Mutating a nanobody against bacterial sigma 54 modulation protein / S30EA ribosomal protein

The surface this nanobody covers on its target, the bacterial sigma 54 modulation protein / S30EA ribosomal protein, consists of a loop near the N terminus, the beginnings of two helices and part of a neighbouring strand. It offers exposed backbone, aromatic rings and several charged side chains, most of them basic. All structures and binding effects described here are computed, and none has been measured.

Target sequence: MNIIIKSVDFKAGKNLEAFIKEKVKKLFDQCDNIIRANVILRKGASKKHENRLCEIRLVVPGYDHYVKKSSIGYRRAVSQSVDVLQEILRRNKSRSLAERVASA

Starting nanobody: DVQLVESGGGLVQPGGSLRLSCAASGRTFSTLTMGWFRQAPGKAREFVVAIDWDGDTEDAVSLEGRFTISRDNAKNTVYLQINSLRPEDTAVYYCASLDDDDGVLSERESWYDYWGQGTLVTVSS

Modelled complex:
């Protein structure tokens, strides 16, 4: 399980890092062929209250899945990003099964 | 809205120790990252040390671990223990807070929303 976390212009504390790894682990549990998850945390240039940005790039053989979310906090932005990626992985699995059935 | 009041500054001799206190009010202290900065005469304000709500810390490497931060959530207070005091530690020491329950630590002033008025530490022979 290869999770790379980068915090731009700040340090993520140990508990924030642990939270991110635990949430992202759900993706690896769901899909066996994930090569790497790249997580980038940024503070947006805007002074809006929802300026905590999370970007997750999920590297899979031959394809990447990318999500960007902003929220009032990084934990929420990470959770939202993982939720979206989980749905993407579920939909791709269902599509692949349906395609095999249709071609038969 | 957070109000921060520093205390414990004063005149100390080189090689001595001093503990500064910063009392916070006006918001849930347990969700704040707290930091200490200092400004020596004629110099820019510089980062000293920070502690997140869960007790993780980051300190300025140039200060060689002589500055230790701790927090007492029951008293809504953060402390700065300064050991092996040197004349160059003479400065106004500021407490600052970042309203962020994520566990963010930062050396940059621009991350901190609320600031105290400062307490003067003078180190002289």
């Amino acid at each position: 399980m290869n999770i790379i976390i980068k915090s731009v212009d700040f340090k993520a504390g140990k508990n924030l890092e642990a939270f991110i790894k635990e949430k992202v682990k759900k993706l690896f549990d769901q899909c066996d062929n994930i090569i790497r998850a790249n997580v980038i945390l940024r503070k947006g240039a805007s002074k809006k209250h929802e300026n905590r940005l999370c970007e997750i790039r999920l590297v899979v053989p031959g394809y990447d899945h990318y999500v960007k979310k902003s929220s009032i906090g990084y934990r929420r932005a990470v959770s939202q990003s993982v939720d979206v990626l989980q749905e993407i992985l579920r939909r791709n699995k269902s599509r692949s099964l349906a395609e095999r059935v249709a071609s038969a | 809205d957070v109000q921060l009041v520093e205390s414990g500054g004063g005149l100390v001799q080189p090689g001595g120790s001093l503990r500064l206190s910063c009392a916070a009010s006006g918001r849930t202290f347990s969700t704040l990252t707290m930091g200490w900065f200092r400004q020596a005469p004629g110099k820019a304000r510089e980062f000293v040390v920070a502690i997140d709500w869960d007790g993780d810390t980051e300190d300025a490497v140039s200060l060689e671990g002589r500055f230790t931060i701790s927090r007492d959530n029951a008293k809504n207070t953060v402390y700065l223990q300064i050991n092996s005091l040197r004349p160059e530690d003479t400065a106004v020491y500021y407490c600052a807070s970042l309203d962020d329950d994520d566990g963010v630590l930062s050396e940059r002033e621009s991350w901190y929303d609320y600031w105290g008025q400062g307490t003067l530490v003078t180190v002289s022979s």

Residues are numbered sequentially along each chain, without an antibody numbering scheme. In the starting model, the binder's CDR2 loop lies against target K11, K14 and N15. Its CDR3 loop follows the target from D9 to G13 and also reaches K43 and the stretch from G73 to R75. Each step mutates the working design, meaning the best design so far, and is compared with it. All mutations are in the binder.

The first step is D52I in CDR2, and predicted binding is improved. Both the aspartate and the isoleucine only graze target G13, so the contacts do not explain the gain. A nonpolar side chain may simply suit this edge of the interface better than a charge. I52 enters the working design.

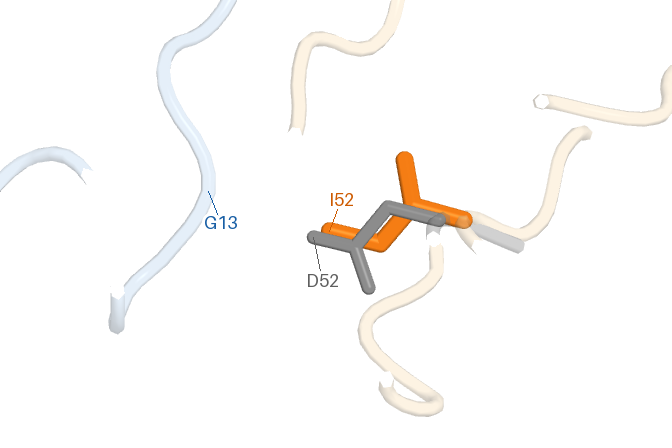
D52I beside target G13, with the old side chain in gray, the new one in orange and target residues in blue. The close-ups each come from a single predicted structure, whose polar contacts are dashed; the description keeps to bonds found in a majority of the models.

I52A gives a poorer predicted binder. Alanine gives up the light touch on target G13, and new packing elsewhere (binder D54, D56 and D102 against target N15, G13 and L16, respectively) does not compensate. Since alanine is also uncharged, the bulk or shape of isoleucine probably matters. I52 stays.

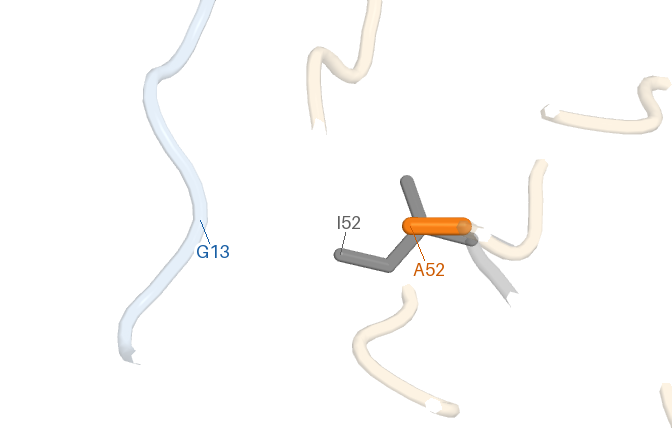
I52A, shown with target G13.

With G103D in CDR3, the modelled interaction gets weaker. The backbone hydrogen bond to target G13 survives, and the new aspartate forms a salt bridge with target R75. Further salt bridges appear from binder D56 to target K14 and from binder D100 to target R52. However, the backbone of binder D102 loses its hydrogen bond to R75. The fit of this turn may be worth more than the added charge pairs, and glycine is retained.

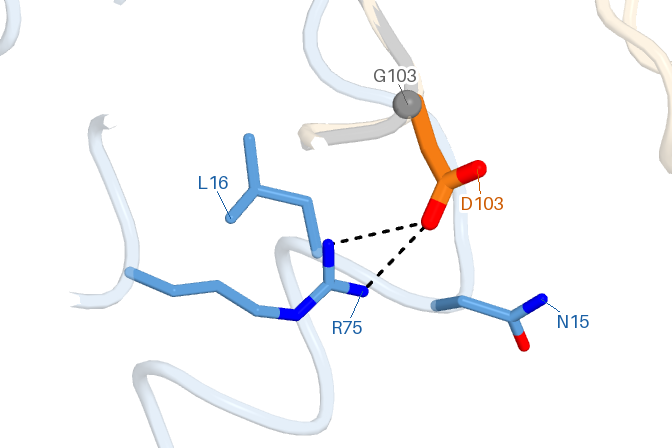
G103D with target N15, L16 and R75.

R108K is predicted to be about neutral. Arginine rests against target D9 and forms a salt bridge with it, while lysine keeps only the packing. That salt bridge therefore seems to contribute little. The working design keeps R108.

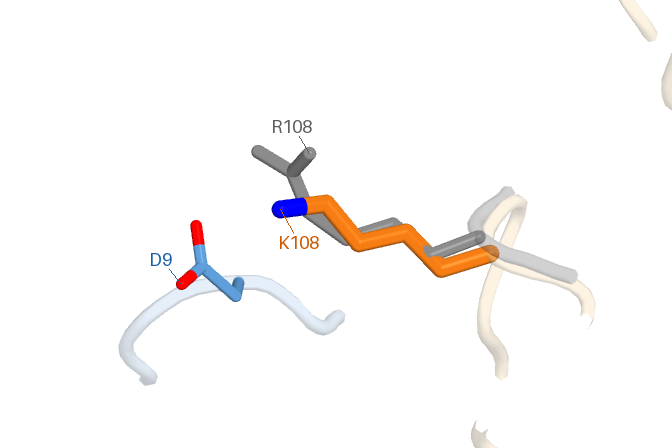
R108K next to target D9.

D102Y is predicted to be strongly deleterious. The aspartate sits against target G73 and Y74, hydrogen bonds to the backbone of Y74 and R75, and also bonds to R75 through its own backbone. This is the start of a helix, where free backbone NH groups welcome a small, negatively charged acceptor. A bulky, neutral tyrosine probably cannot cap the helix in this way, although the variant cannot be placed reliably enough to read its contacts. D102 stays.

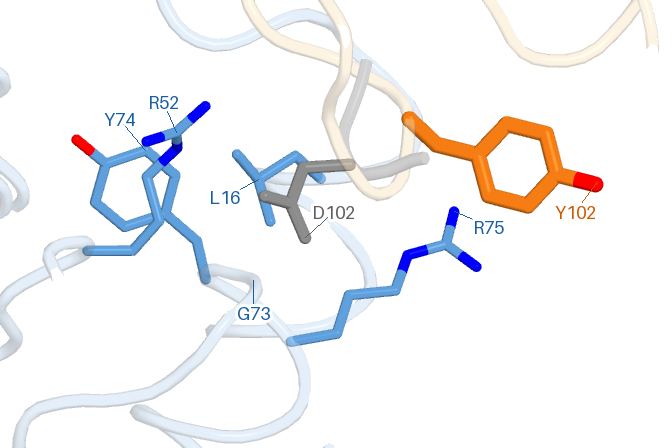
D102Y with target L16, R52, G73, Y74 and R75.

Back in CDR2, D56S makes a better predicted binder. Serine keeps the hydrogen bond to the backbone of target K14 and drops the aspartate's packing against that residue. Nearby, binder D54 exchanges its hydrogen bond to the target N15 side chain for bonds to the backbone of K14 and N15, and its own backbone now bonds to K14. A smaller, neutral neighbour may let D54 settle onto the start of this helix, much as D102 does on the other. S56 is carried forward.

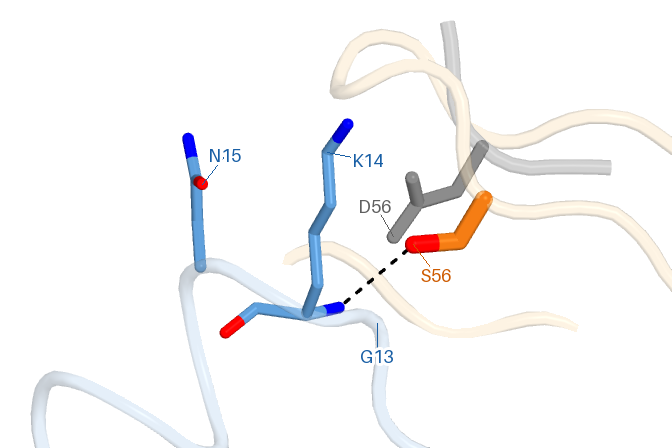
D56S alongside target G13, K14 and N15.

The next step combines W53D, T57V and L98F, and the modelled interaction gets stronger. W53 only brushes target N15 and R75, and D53 has no persistent contact. Position 57 bonds to target K11 through its backbone with either side chain, and position 98 in CDR3 has no lasting contact before or after. Binder D54 gains packing against target K14, while binder E58 loses a salt bridge to target K11 and binder S106 loses a hydrogen bond to the backbone of target D9. The contacts do not show which mutation is responsible, and all three join the working design.

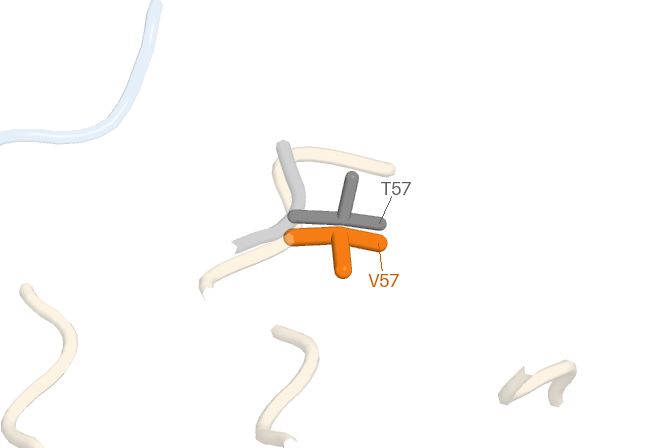
T57V, with no target residue close enough to be drawn.

S110D leaves predicted binding essentially unchanged. Neither residue at this CDR3 position holds a contact with the target, so the added charge has no evident partner. S110 is kept.

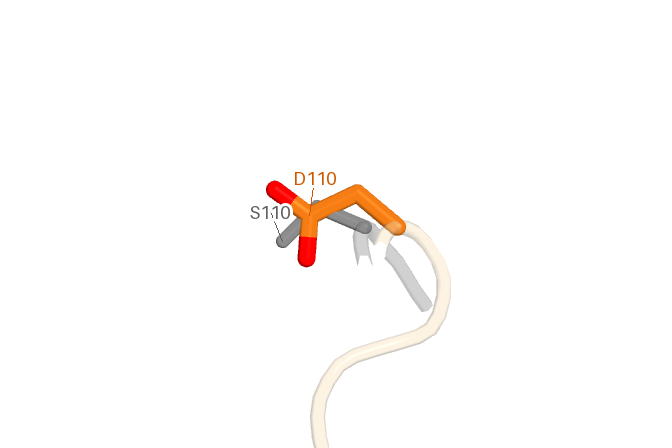
S110D, with no target residue near enough to appear.

S56R, G103L and L105M together give a much poorer predicted binder. R56 lies against target G13 and K14 and bonds to the backbone of A12 instead of K14. L103 and M105 keep their backbone bonds to target G13 and K11, but methionine lacks the leucine's packing against K11. Binder D54 lets go of target N15, and binder V57 loses its bond to K11. New contacts, including a salt bridge from binder D102 to target R75, do not make up the difference. Larger side chains may be displacing CDR2, but no single mutation can be blamed and none is kept.

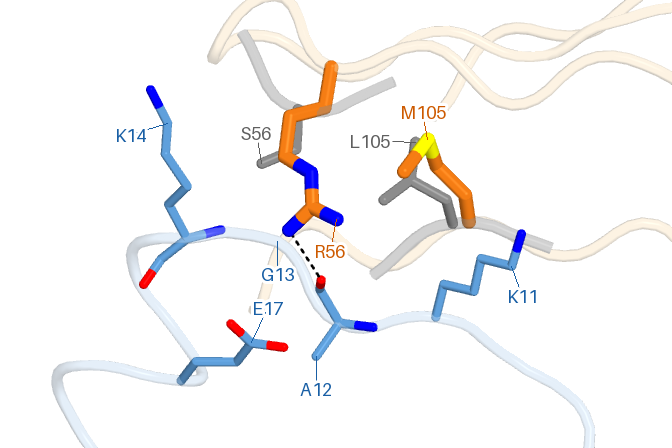
S56R and L105M with target K11, A12, G13, K14 and E17.

After D54L, predicted binding is greatly reduced. The aspartate packs and hydrogen bonds at target K14 and N15, whereas leucine, similar in size but unable to accept a side-chain hydrogen bond, makes no stable contact. Binder S56, V57 and E58 lose their contacts too, and binder D59 and V61 meet target K14 and K11 in their place. This shift suggests that D54 holds the whole CDR2 loop in position. It stays.

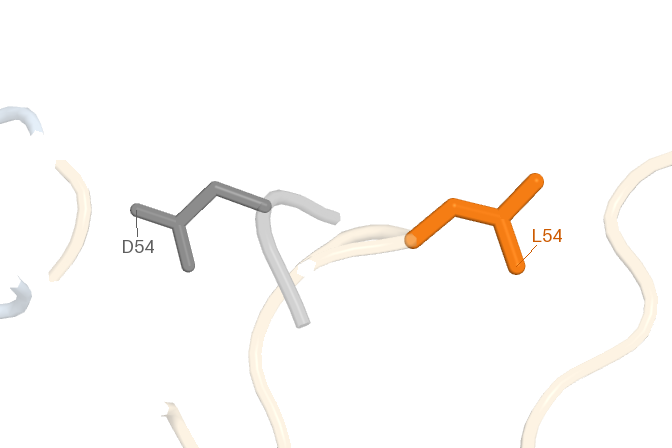
D54L with the old binder laid onto the new pose and no target residue close enough to be drawn.

The variant with I52D, E58L and L105A is expected to be a much weaker binder. Position 52 still grazes target G13, and L58 rests against target K11 as the glutamate does. A105 keeps the backbone bond to K11 but loses the packing. Binder D54 loses its hold on target K14, while gaining a bond to the N15 side chain. Undoing the earlier gain at 52 and shortening 105 could both contribute, but their effects are not separated here. The working design is left as it is.

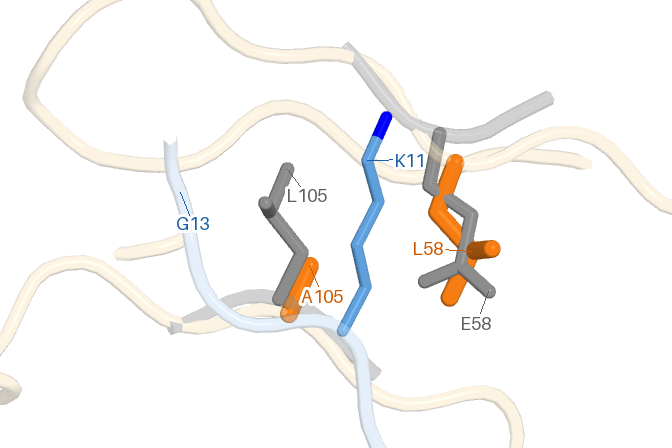
L105A and E58L with target K11 and G13.

S56L makes the modelled interaction much weaker. The serine's hydrogen bond to the backbone of target K14 disappears, and leucine only skims target K11, A12 and G13. Binder D54 also loses its packing against K14 and N15 and the bond from its own backbone to K14. Taken with D56S, this suggests that position 56 needs a side chain that can hydrogen bond while leaving room for D54. S56 remains.

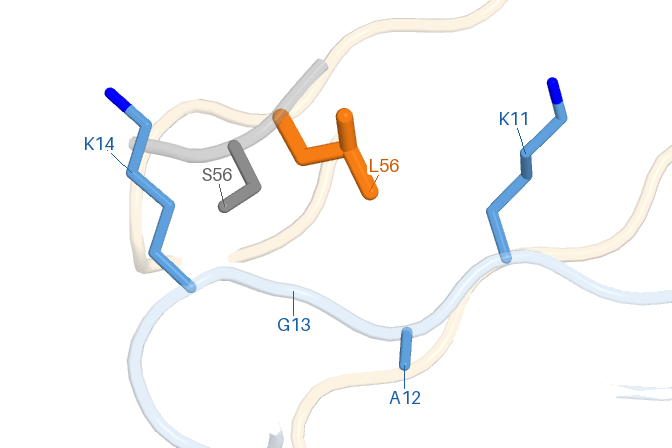
S56L beside target K11, A12, G13 and K14.

L105Y is predicted to be deleterious. Tyrosine keeps both the backbone bond and the packing with target K11, and binder S106 gains contacts with target D9 and F10, but binder V57 loses its backbone bond to K11. Both binder loops meet at this lysine, so a larger ring on CDR3 may disturb the approach of CDR2. Leucine is retained.

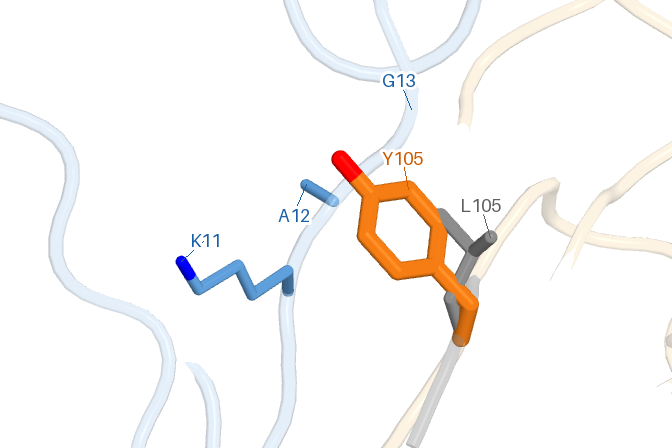
L105Y with target K11, A12 and G13.

Combining D54F, S56Y and L105V reduces predicted binding sharply. F54 lies against target N15 and R75 with none of the aspartate's hydrogen bonds, and Y56 finds no lasting contact. V105 keeps the leucine's kinds of contact with target K11, though binder V57 loses its bond there. The loss of polar contacts in CDR2 is a plausible cause, in line with the single mutations at 54 and 56, but a cost from valine cannot be excluded. The set is discarded.

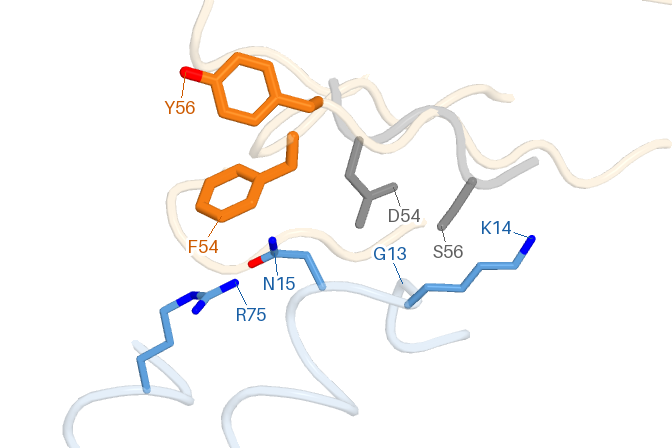
D54F and S56Y with target G13, K14, N15 and R75.

D54T, D102S and L105Y yield a far poorer predicted binder. T54 makes only glancing contact with target N15. S102 packs against target L16 and Y74 and still bonds to the Y74 backbone, but the bonds to R75 are gone. Y105 keeps only its backbone bond to target K11, and binder S56 and V57 lose their hydrogen bonds. Hydroxyl groups may be poor substitutes for carboxylates at the helix ends, although L105Y carries a cost of its own. None is adopted.

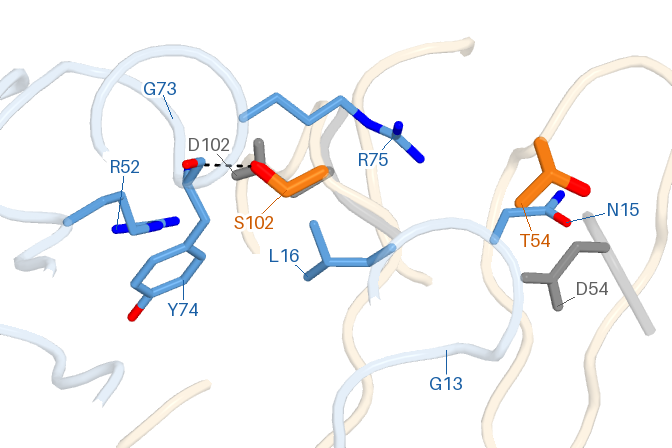
D102S and D54T with target G13, N15, L16, R52, G73, Y74 and R75.

Together, I52R, D54G and V104K are predicted to be highly deleterious. The model gives no dependable placement for this variant, so its contacts are unknown. In the working design, I52 grazes target G13, D54 holds target K14 and N15, and V104 nestles against target F10 and Y74. Removing the carboxylate, putting a charge against aromatic rings and adding positive residues near a basic surface could each do harm. The working design does not change.

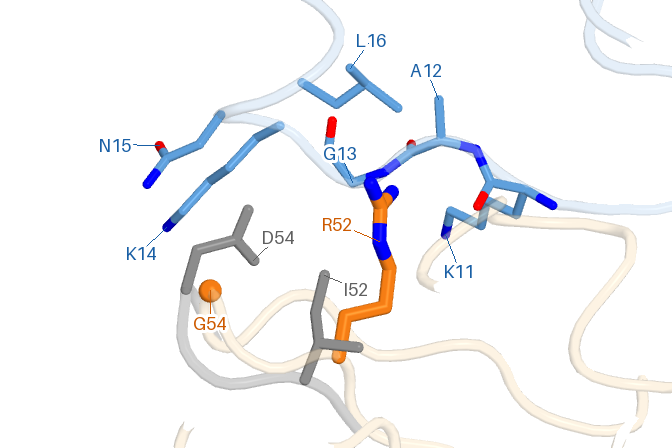
D54G and I52R, with the variant laid onto the earlier design's pose and target K11 through L16 drawn.

V57T restores the starting residue, and predicted binding is about unchanged. The hydrogen bond to target K11 comes from the binder's backbone and forms with either of these similarly shaped side chains. This suggests that the earlier three-mutation gain owes more to W53D, L98F or both. V57 stays.

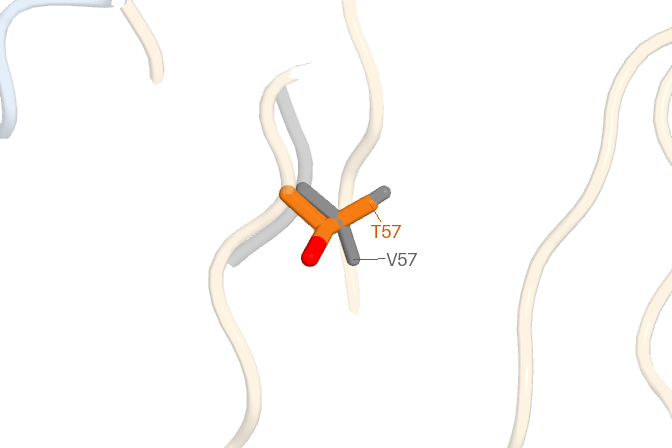
V57T, with no target residue within drawing range.

R108K, now made in the updated working design, is again predicted to be roughly neutral. As before, lysine keeps the packing against target D9 and gives up the salt bridge. R108 is retained.

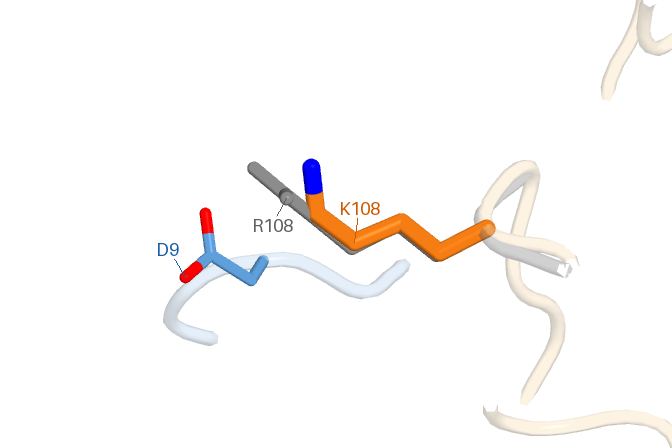
R108K and target D9.

With S106G, the nanobody is expected to be a weaker binder. Serine lightly touches target D9 and F10, and glycine only F10. So small a change in contacts hardly explains the result, though glycine may loosen the CDR3 backbone next to L105. S106 is kept.

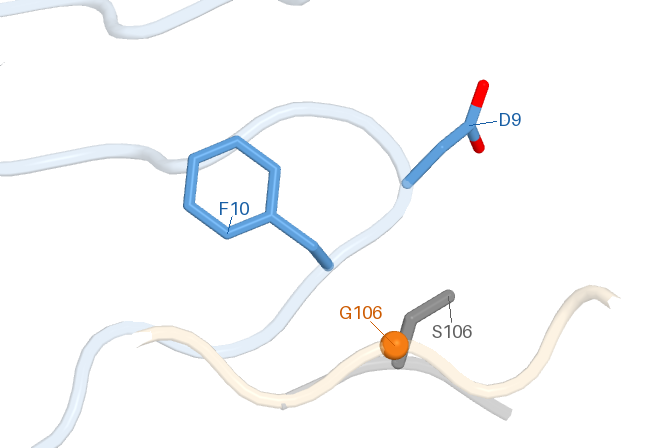
S106G with target D9 and F10.

The best design overall carries D52I, W53D, D56S, T57V and L98F. It is a far better predicted binder than the starting nanobody, and its interface is modelled with confidence.

Final nanobody: DVQLVESGGGLVQPGGSLRLSCAASGRTFSTLTMGWFRQAPGKAREFVVAIIDDGSVEDAVSLEGRFTISRDNAKNTVYLQINSLRPEDTAVYYCASFDDDDGVLSERESWYDYWGQGTLVTVSS

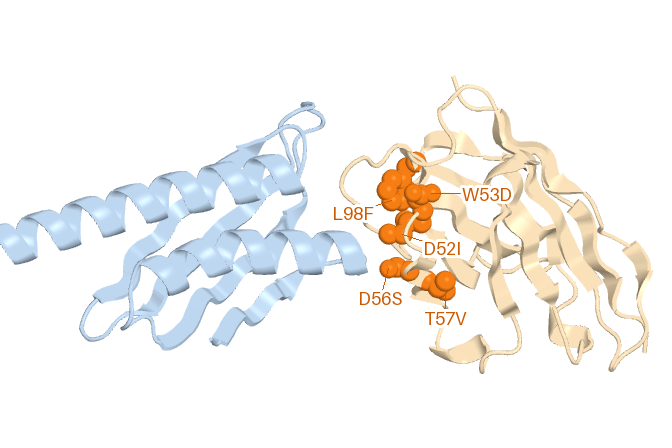
The whole final complex, with the target in pale blue, the binder in pale orange and the side chains that differ from the start as orange spheres.

Against this target, the predictions favor an aspartate at the start of each helix: binder D54 at target K14 and N15, and binder D102 at target Y74 and R75. A small hydrogen-bonding residue suits binder position 56, where serine is the best of those tried. Along the target loop, the backbones of binder 57 and 105 bond to K11 and that of 103 bonds to G13, with valine or threonine acceptable at 57, glycine preferred at 103 and leucine at 105. Nonpolar contact comes from binder V104 against target F10 and Y74 and from binder W111 against target F10 and K43, although neither position is tested alone. At the margins of the interface, the predictions prefer binder I52 and S106, along with D53 and F98, whose effects are not separated. They are indifferent to lysine at 108 or aspartate at 110.

The changes to avoid, on these predictions, are replacing D54 or D102, putting a bulky residue at 56, adding a side chain at 103 and placing a tyrosine ring at 105. Extra salt bridges are a poor guide, since they appear in weaker predicted binders and can vanish at no predicted cost. What the models appear to favor most is a close fit of short polar side chains to the target's exposed backbone.